# Substitutions in a nanobody designed against a GYD domain protein

The target, a GYD domain-containing protein from a Paracoccaceae bacterium: MKTYIVYGRSNSEYASGMVSKPQNRIDVVKPMLDQFNIKIREFLFTSSESFNFFSIVEAENDSDVEALSAVVFSSGTWDSMHWSRAYDSQEYKKIYEKAHDGVNSYVTSMQLAGDG

The starting nanobody (VHH): QVQLQESGGGLVQPGGSLRLSCAASGLTVSLSTMGWFRQAPGKEREFVAMIIKRSETTDYADSVKGRFTISRDNGKNTVYLQMDSLKPEDTAVYYCAATNLYVGTTFKPEDASSWGQGTQVTVSS

The two are predicted to dock like this:
Amino acid sequence: MKTYIVYGRSNSEYASGMVSKPQNRIDVVKPMLDQFNIKIREFLFTSSESFNFFSIVEAENDSDVEALSAVVFSSGTWDSMHWSRAYDSQEYKKIYEKAHDGVNSYVTSMQLAGDG
Amino acid sequence: QVQLQESGGGLVQPGGSLRLSCAASGLTVSLSTMGWFRQAPGKEREFVAMIIKRSETTDYADSVKGRFTISRDNGKNTVYLQMDSLKPEDTAVYYCAATNLYVGTTFKPEDASSWGQGTQVTVSS
């Protein structure tokens, strides 16, 4: 299982539905979690300008998160929906160990141009 | 350190009732998805019921719907399984489990980060 962030901005149609019939949206998404084999670590709503929904999810494959995001976005009640792979601090250290091991393998455009 | 301690098992006649308790320490039951599983001799551990973290939402295995009820008492940091209309096929060791995840319609054993040691429920005449 890999960790992802999924976030977006629901629009006024989403808000209208929620004001008309308040609901706990985590209950509504449970069948979708089964469909895509996705687990949710955090499921949060906020009043930020750029996004008003933020979640941390776990999935086997990037494509499952992409498919889930597409289904949610296709509802027409979201102005944006984004996701990215996320790394905990131990994973993040390992990524930089890989970078450390390979740092000298890249020849910069400046280094290459210096022969000319 | 997380500890989950089940209690309340025992011997009961068919049609009877039992209430299982799972006392937790090292985690907060209202902030965790809590579940009950059971394992009969020679069978795999199977999902029975769950109550979802940060909500009152519950789900049940089809075999126990309408007969079993999961609940929690946040003040006692304890989760309960009320078992009514017990049948011989309910005979098993019952386990409490916890995860920090929201899961789908069932709580799978691989999703659990913590397990109790189990309590025996026996339904026989």
């Amino acid at each position: 299982m890999k960790t992802y962030i999924v976030y977006g901005r629901s629009n006024s149609e989403y808000a209208s539905g929620m004001v008309s019939k308040p609901q706990n949206r985590i209950d509504v998404v449970k069948p979708m979690l089964d469909q895509f084999n996705i687990k949710i670590r955090e499921f949060l709503f906020t009043s930020s300008e750029s996004f008003n929904f933020f979640s941390i999810v776990e999935a086997e494959n990037d494509s499952d998160v992409e498919a889930l995001s597409a289904v949610v976005f296709s509802s027409g009640t979201w102005d944006s929906m984004h996701w990215s792979r996320a790394y905990d601090s131990q994973e993040y250290k390992k990524i930089y160990e890989k970078a450390h091991d390979g740092v000298n393998s890249y020849v910069t455009s400046m280094q290459l141009a210096g022969d000319g | 350190q997380v500890q989950l301690q089940e209690s309340g098992g025992g011997l009961v006649q068919p049609g009877g009732s039992l209430r299982l308790s799972c006392a937790a320490s090292g985690l907060t039951v209202s902030l965790s998805t809590m579940g009950w599983f059971r394992q009969a001799p020679g069978k795999e551990r199977e999902f029975v019921a769950m109550i979802i973290k940060r909500s009152e939402t519950t789900d049940y295995a089809d075999s126990v719907k309408g007969r079993f009820t999961i609940s929690r008492d946040n003040g006692k940091n304890t989760v309960y399984l009320q078992m009514d209309s017990l049948k011989p096929e309910d005979t098993a060791v019952y386990y409490c489990a916890a995860t920090n995840l929201y899961v789908g319609t069932t709580f799978k054993p691989e999703d659990a980060s913590s397990w109790g040691q189990g309590t025996q429920v026996t339904v026989s005449s």

The site lay where a target helix, carrying Ile26, Asp27, Lys30, Leu33 and Asp34, met the strand from Lys39 to Phe43, with Glu58 nearby. The nanobody approached it with CDR2 and CDR3, and its Tyr102 rested on target Ile26 and Ile40.

All structures and binding effects described here were computed, and none was measured. Residues are numbered sequentially along each chain, without an antibody numbering scheme. Every substitution was in the nanobody, and each candidate was compared with the parent sequence, meaning the best design up to that point.

## 1. Ser113Asp

Ser113Asp was predicted to leave binding about the same. Neither residue made a steady contact from this CDR3 position, so the new charge apparently had no partner. Ser113 stayed.

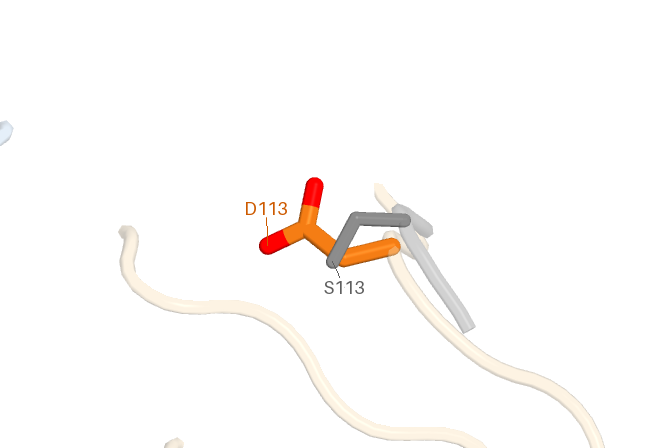
Ser113Asp, with no target residue near enough to draw; close-ups show the old side chain in gray, the new one in orange and target residues in blue. The close-ups each come from a single predicted structure, whose polar contacts are dashed; some don't hold up in repeat predictions, and the text doesn't count them.

## 2. Gly104Thr

With Gly104Thr, the nanobody was predicted to bind more weakly. The CDR3 glycine had grazed target Lys30, Leu33 and Asp34, and the candidate had no reliable pose. A branched side chain may have crowded the helix or restricted the loop's backbone.

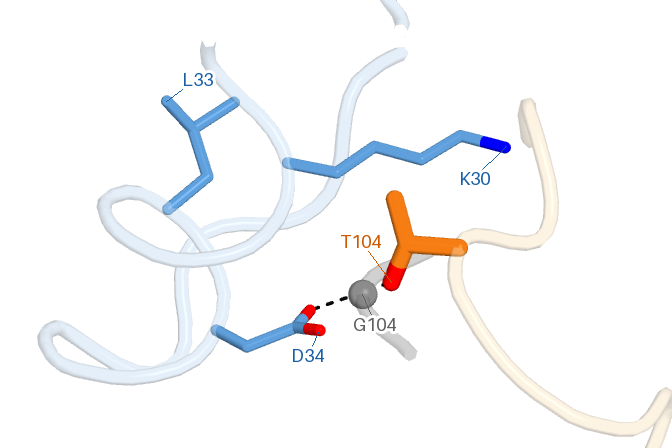
Gly104Thr beside target Lys30, Leu33 and Asp34.

## 3. Ile52Glu/Ser55Gly/Glu56Asp/Thr105Ser

This candidate was predicted to bind more tightly and became the parent sequence. In CDR2, Ile52 had only brushed target Lys30, whereas Glu52 formed a salt bridge with it, despite lying near the like charge of target Asp27. Gly55 gave up a faint contact with target Asn24, and position 56 still made no steady contact. In CDR3, Ser105 kept the hydrogen bonds to target Asp34 but lost the threonine's packing.

Elsewhere, nanobody Arg54 gained a salt bridge to target Glu42, while Asp59 lost its bridge to Lys30 and Val103 its packing on Lys39. The new charge pairs may have helped, but no single substitution could be credited.

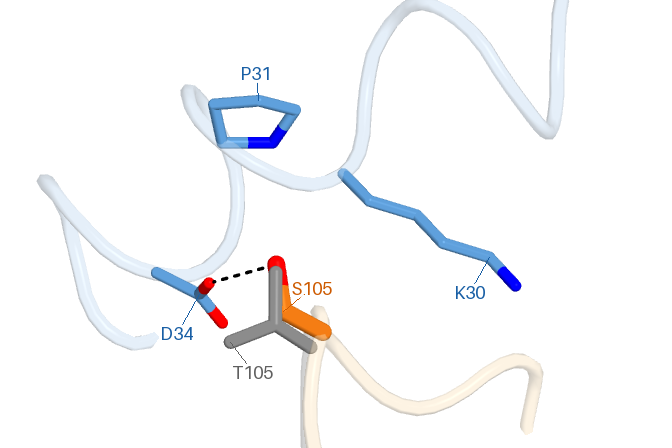
Thr105Ser with target Lys30, Pro31 and Asp34.

## 4. Asp111Gln

Weaker binding was predicted for Asp111Gln. The CDR3 aspartate had formed a salt bridge with target Lys39, which neutral glutamine cannot do. The candidate could not be placed with confidence, suggesting that this charge pair helped hold the loop.

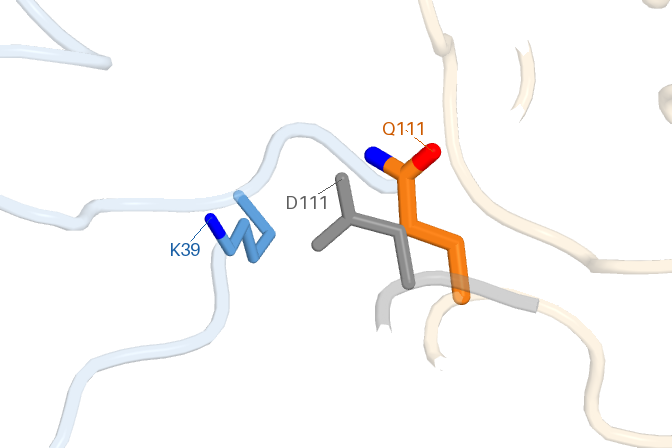
Asp111Gln opposite target Lys39.

## 5. Asn100Trp

The Asn100Trp candidate was predicted to bind more weakly. In CDR3, the asparagine had scarcely reached target Arg41, while the tryptophan packed against it and hydrogen-bonded to target Glu58. These added contacts did not explain the result, and Asn100 stayed.

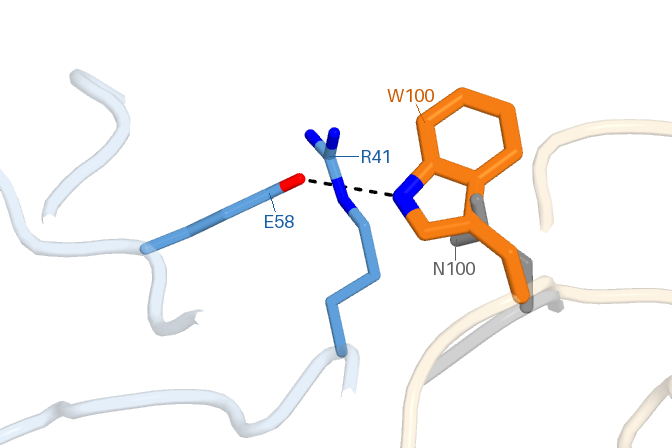
Asn100Trp near target Arg41 and Glu58.

## 6. Arg54Leu/Asn100Thr/Tyr102Gln/Gly104Arg

Together, these substitutions were predicted to make binding far weaker, and no dependable pose emerged. They removed the charge that paired with target Glu42 and the ring that covered Ile26 and Ile40, and put a long cation in place of a glycine near target Lys30 and Lys39. Any of these could have hurt, as could the change at the lightly engaged position 100.

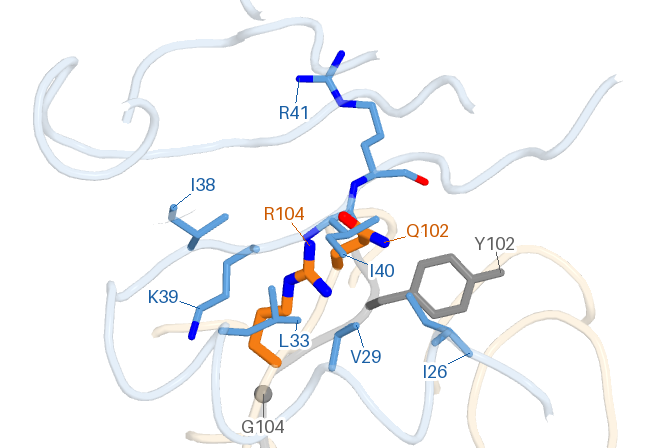
Tyr102Gln and Gly104Arg overlaid on the parent pose, with target residues including Ile26, Leu33, Lys39 and Ile40.

## 7. Tyr102Pro

Tyr102Pro was predicted to bind far more weakly. The tyrosine had packed on target Ile26 and Ile40 and made a backbone-to-backbone hydrogen bond with Ile40. Proline lacks both the aromatic ring and the backbone NH, so it probably disrupted packing and strand pairing together. No credible pose was found.

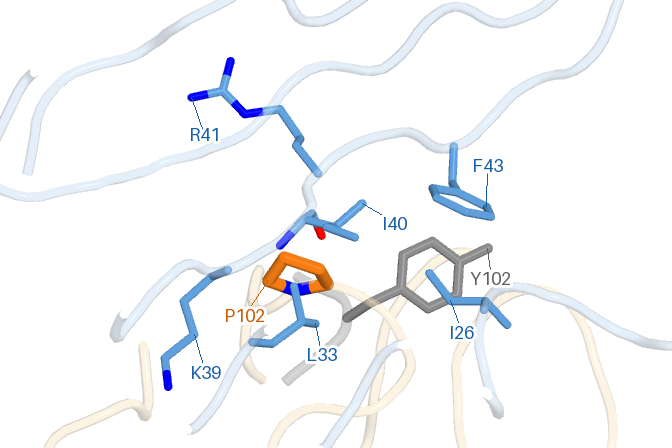
Tyr102Pro overlaid on the parent pose, with target residues including Ile26, Leu33 and Ile40.

## 8. Arg54Tyr

With Arg54Tyr, the nanobody was predicted to bind more tightly, and the substitution was carried forward. The arginine's salt bridge with target Glu42 gave way to a hydrogen bond, and the new ring packed on target Ile26. Tyrosine probably suited a spot with both polar and hydrophobic neighbors.

Nanobody Thr57 and Tyr102 also came to pack on target Lys30, Tyr102 hydrogen-bonded to Asp27, and Glu52 no longer sat close to that acid. Nanobody Lys53 lost its salt bridge to Glu42, and Ser105 its backbone bond to Asp34.

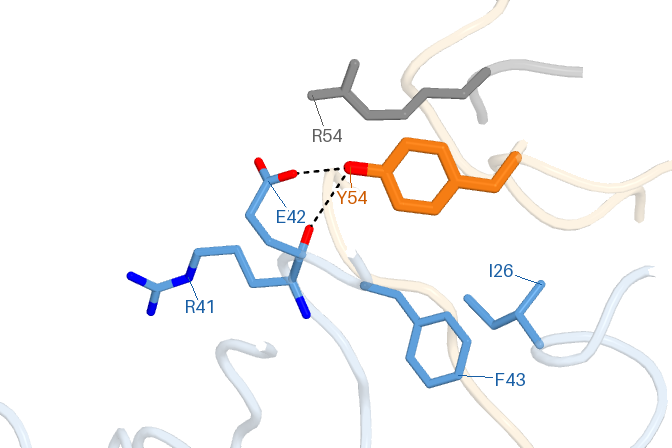
Arg54Tyr among target Ile26, Arg41, Glu42 and Phe43.

## 9. Val103Thr

Far weaker binding was predicted for Val103Thr, which yielded no trustworthy pose. The CDR3 valine had hydrogen-bonded to target Lys39 through its backbone, which threonine could also do, so the contacts offered no explanation. Exchanging a methyl for a hydroxyl may have unsettled the loop.

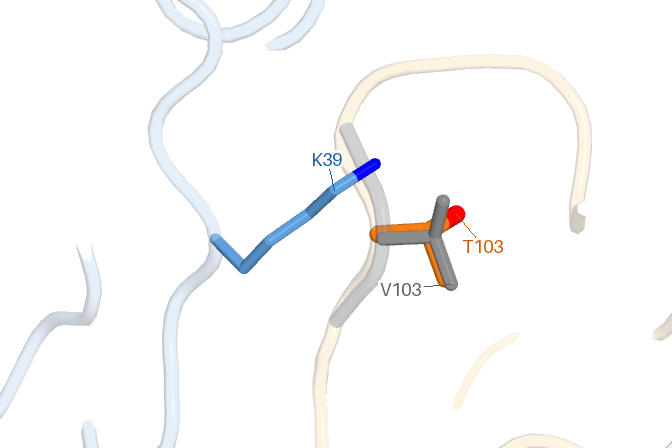
Val103Thr next to target Lys39.

## 10. Glu52Trp/Tyr54His/Tyr102Lys/Asp111Asn

This combination was predicted to bind far more weakly and had no convincing pose. It removed the acids paired with target Lys30 and Lys39, shortened the side chain that reached Ile26 and Glu42, and put a charge where Tyr102 had packed on Ile26, Lys30, Leu33 and Ile40. The individual effects could not be separated.

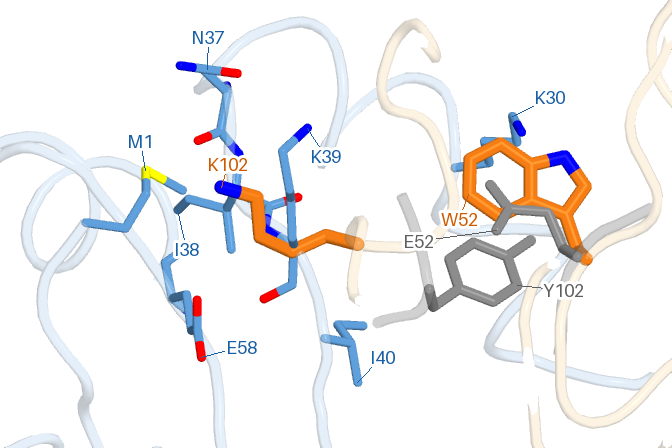
Tyr102Lys and Glu52Trp overlaid on the parent pose, with target residues including Lys30, Lys39 and Ile40.

## 11. Glu52Asp/Asp56Asn/Leu101Phe/Val103Phe

The prediction for this candidate was much weaker binding, with its placement uncertain. The acid paired with target Lys30 became shorter, and position 56, which had just grazed target Asp27, became neutral. Phenylalanines replaced Leu101, which had lain on target Lys39, Arg41 and Glu58, and the adjoining Val103. The rings may have been too bulky for the strand edge, though neither was tested alone.

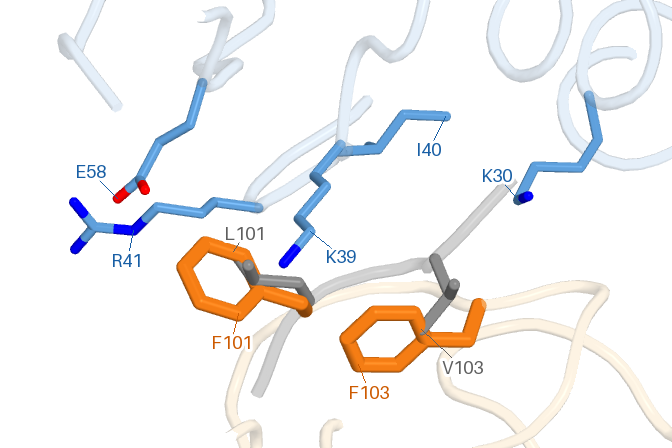
Leu101Phe and Val103Phe with target Lys30, Lys39, Ile40, Arg41 and Glu58.

## 12. Asn100Glu

Asn100Glu was predicted to bind more weakly. Like the asparagine, the glutamate only skimmed target Ile40 and Arg41, forming no salt bridge. The pose shifted: nanobody Lys53 paired with target Glu42 and the Val103 backbone bonded to Lys30, but Glu52 lost Lys30 and Thr57 lost Asp27 and Lys30. Since tryptophan had also fared worse, Asn100 may have mattered mainly for loop shape.

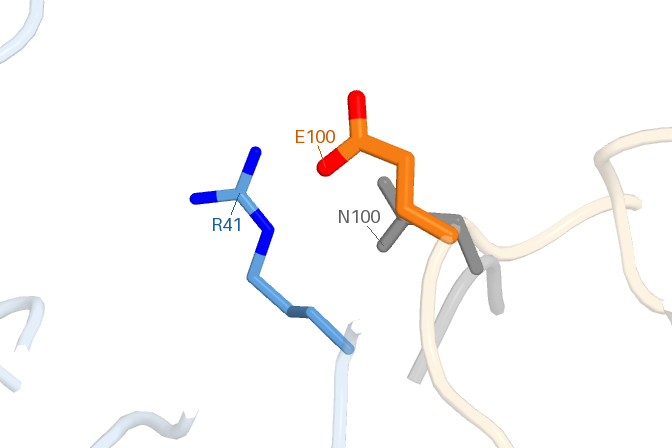
Asn100Glu beside target Arg41.

## 13. Ser105Thr

Restoring the original threonine with Ser105Thr was predicted to weaken binding greatly. The serine had packed on target Asp34, and the candidate had no reliable pose. Threonine had been accommodated in the starting design, so any difficulty with its extra methyl presumably depended on the substitutions made since.

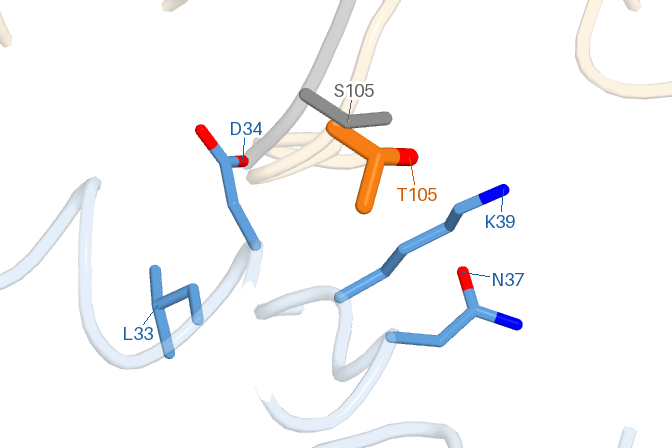
Ser105Thr near target Leu33, Asp34, Asn37 and Lys39.

## 14. Val103Leu

The Val103Leu candidate was predicted to bind more weakly. The pose shifted, and this position's backbone hydrogen bond moved from target Lys39 to Lys30. Nanobody Tyr54 gained contacts with target Phe43 and Lys53 paired with Glu42, but Glu52 and Thr57 lost their hold on the helix. Taken with the threonine result, this suggested that both valine's shape and its nonpolar character mattered.

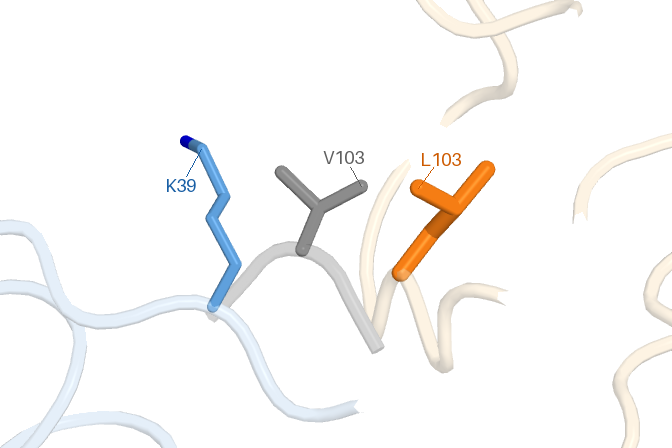
Val103Leu beside target Lys39.

## 15. Tyr54Trp

Tyr54Trp was predicted to bind more tightly and became the parent sequence. The tyrosine's hydrogen bond to target Glu42 was lost, but the indole packed across Ile26, Ile40, Glu42 and Phe43, and its backbone bonded to Asn24. Broader coverage of this largely hydrophobic patch probably outweighed the polar contact.

Nanobody Tyr102 added packing on target Val29 while losing its bond to Asp27. Ser105 gained a backbone bond to Lys30, and Lys53 lost its bond to the Arg41 backbone.

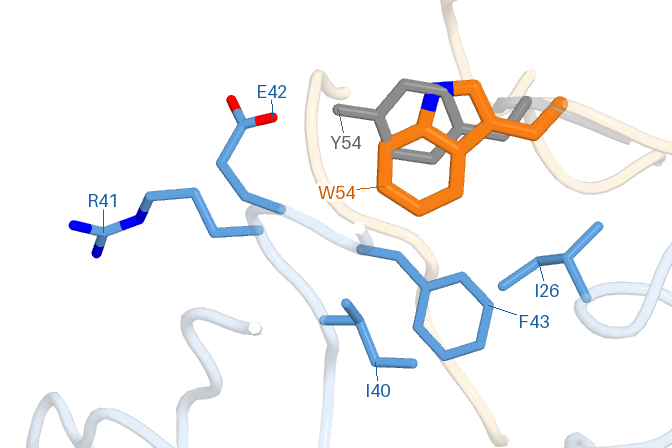
Tyr54Trp with target Ile26, Ile40, Arg41, Glu42 and Phe43.

## 16. Trp54Gly

With Trp54Gly, the nanobody was predicted to bind far more weakly. Glycine kept none of the tryptophan's contacts, and the pose shifted. Nanobody Lys53 regained target Arg41 and Glu42, but Asp56 moved off Asp27, Thr57 left Lys30, and Glu52 approached the like-charged Asp27. The large ring had apparently anchored CDR2.

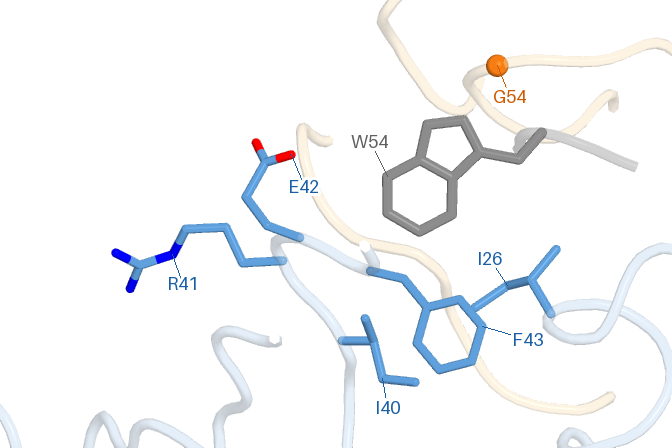
Trp54Gly with target Ile26, Ile40, Arg41, Glu42 and Phe43.

## 17. Leu101Ile

Leu101Ile was predicted to bind about as tightly as the parent sequence. Leucine had packed on target Arg41 and Glu58; isoleucine also reached Lys39 and Ile40, and nanobody Thr57 gained a backbone bond to target Asp27. Either aliphatic residue seemed to serve, and Leu101 stayed.

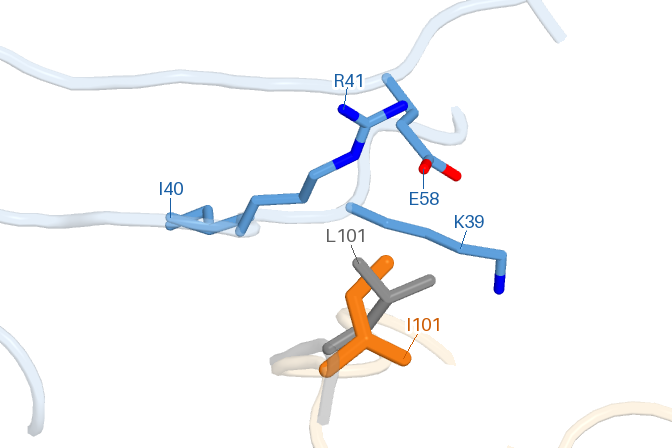
Leu101Ile against target Lys39, Ile40, Arg41 and Glu58.

## The final design

The best design was candidate 15: QVQLQESGGGLVQPGGSLRLSCAASGLTVSLSTMGWFRQAPGKEREFVAMIEKWGDTTDYADSVKGRFTISRDNGKNTVYLQMDSLKPEDTAVYYCAATNLYVGSTFKPEDASSWGQGTQVTVSS

It differed from the start by Ile52Glu/Arg54Trp/Ser55Gly/Glu56Asp/Thr105Ser and was predicted to bind far more tightly, with moderate confidence in the modelled interface.

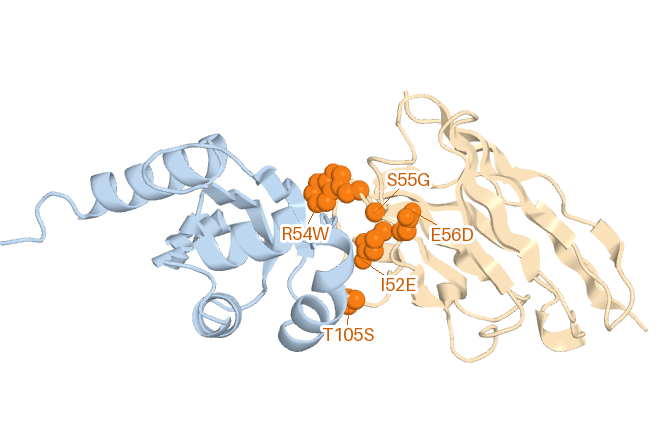
The final complex, with the target in pale blue, the nanobody in pale orange and side chains that differ from the start as orange spheres.

## What this target wants from a binder

The predictions favored aromatic side chains over the hydrophobic surface between helix and strand. Nanobody position 54 did best with tryptophan, covering target Ile26, Ile40 and Phe43. Tyr102 covered Ile26, Val29, Leu33 and Ile40 while pairing with the Ile40 backbone. Acids faced the target's lysines, Asp111 at Lys39 and Glu52 at Lys30, although the latter was never tested alone.

The rest of the CDR3 contact surface favored modest side chains: asparagine at 100, leucine or isoleucine at 101, valine at 103, glycine at 104 and, in the later setting, serine at 105. The predictions argued against removing either aromatic anchor, neutralizing Asp111, or adding bulk at 100 or at 103 to 105, where the backbone made the final hydrogen bonds. Extra contacts alone did not guarantee tighter predicted binding.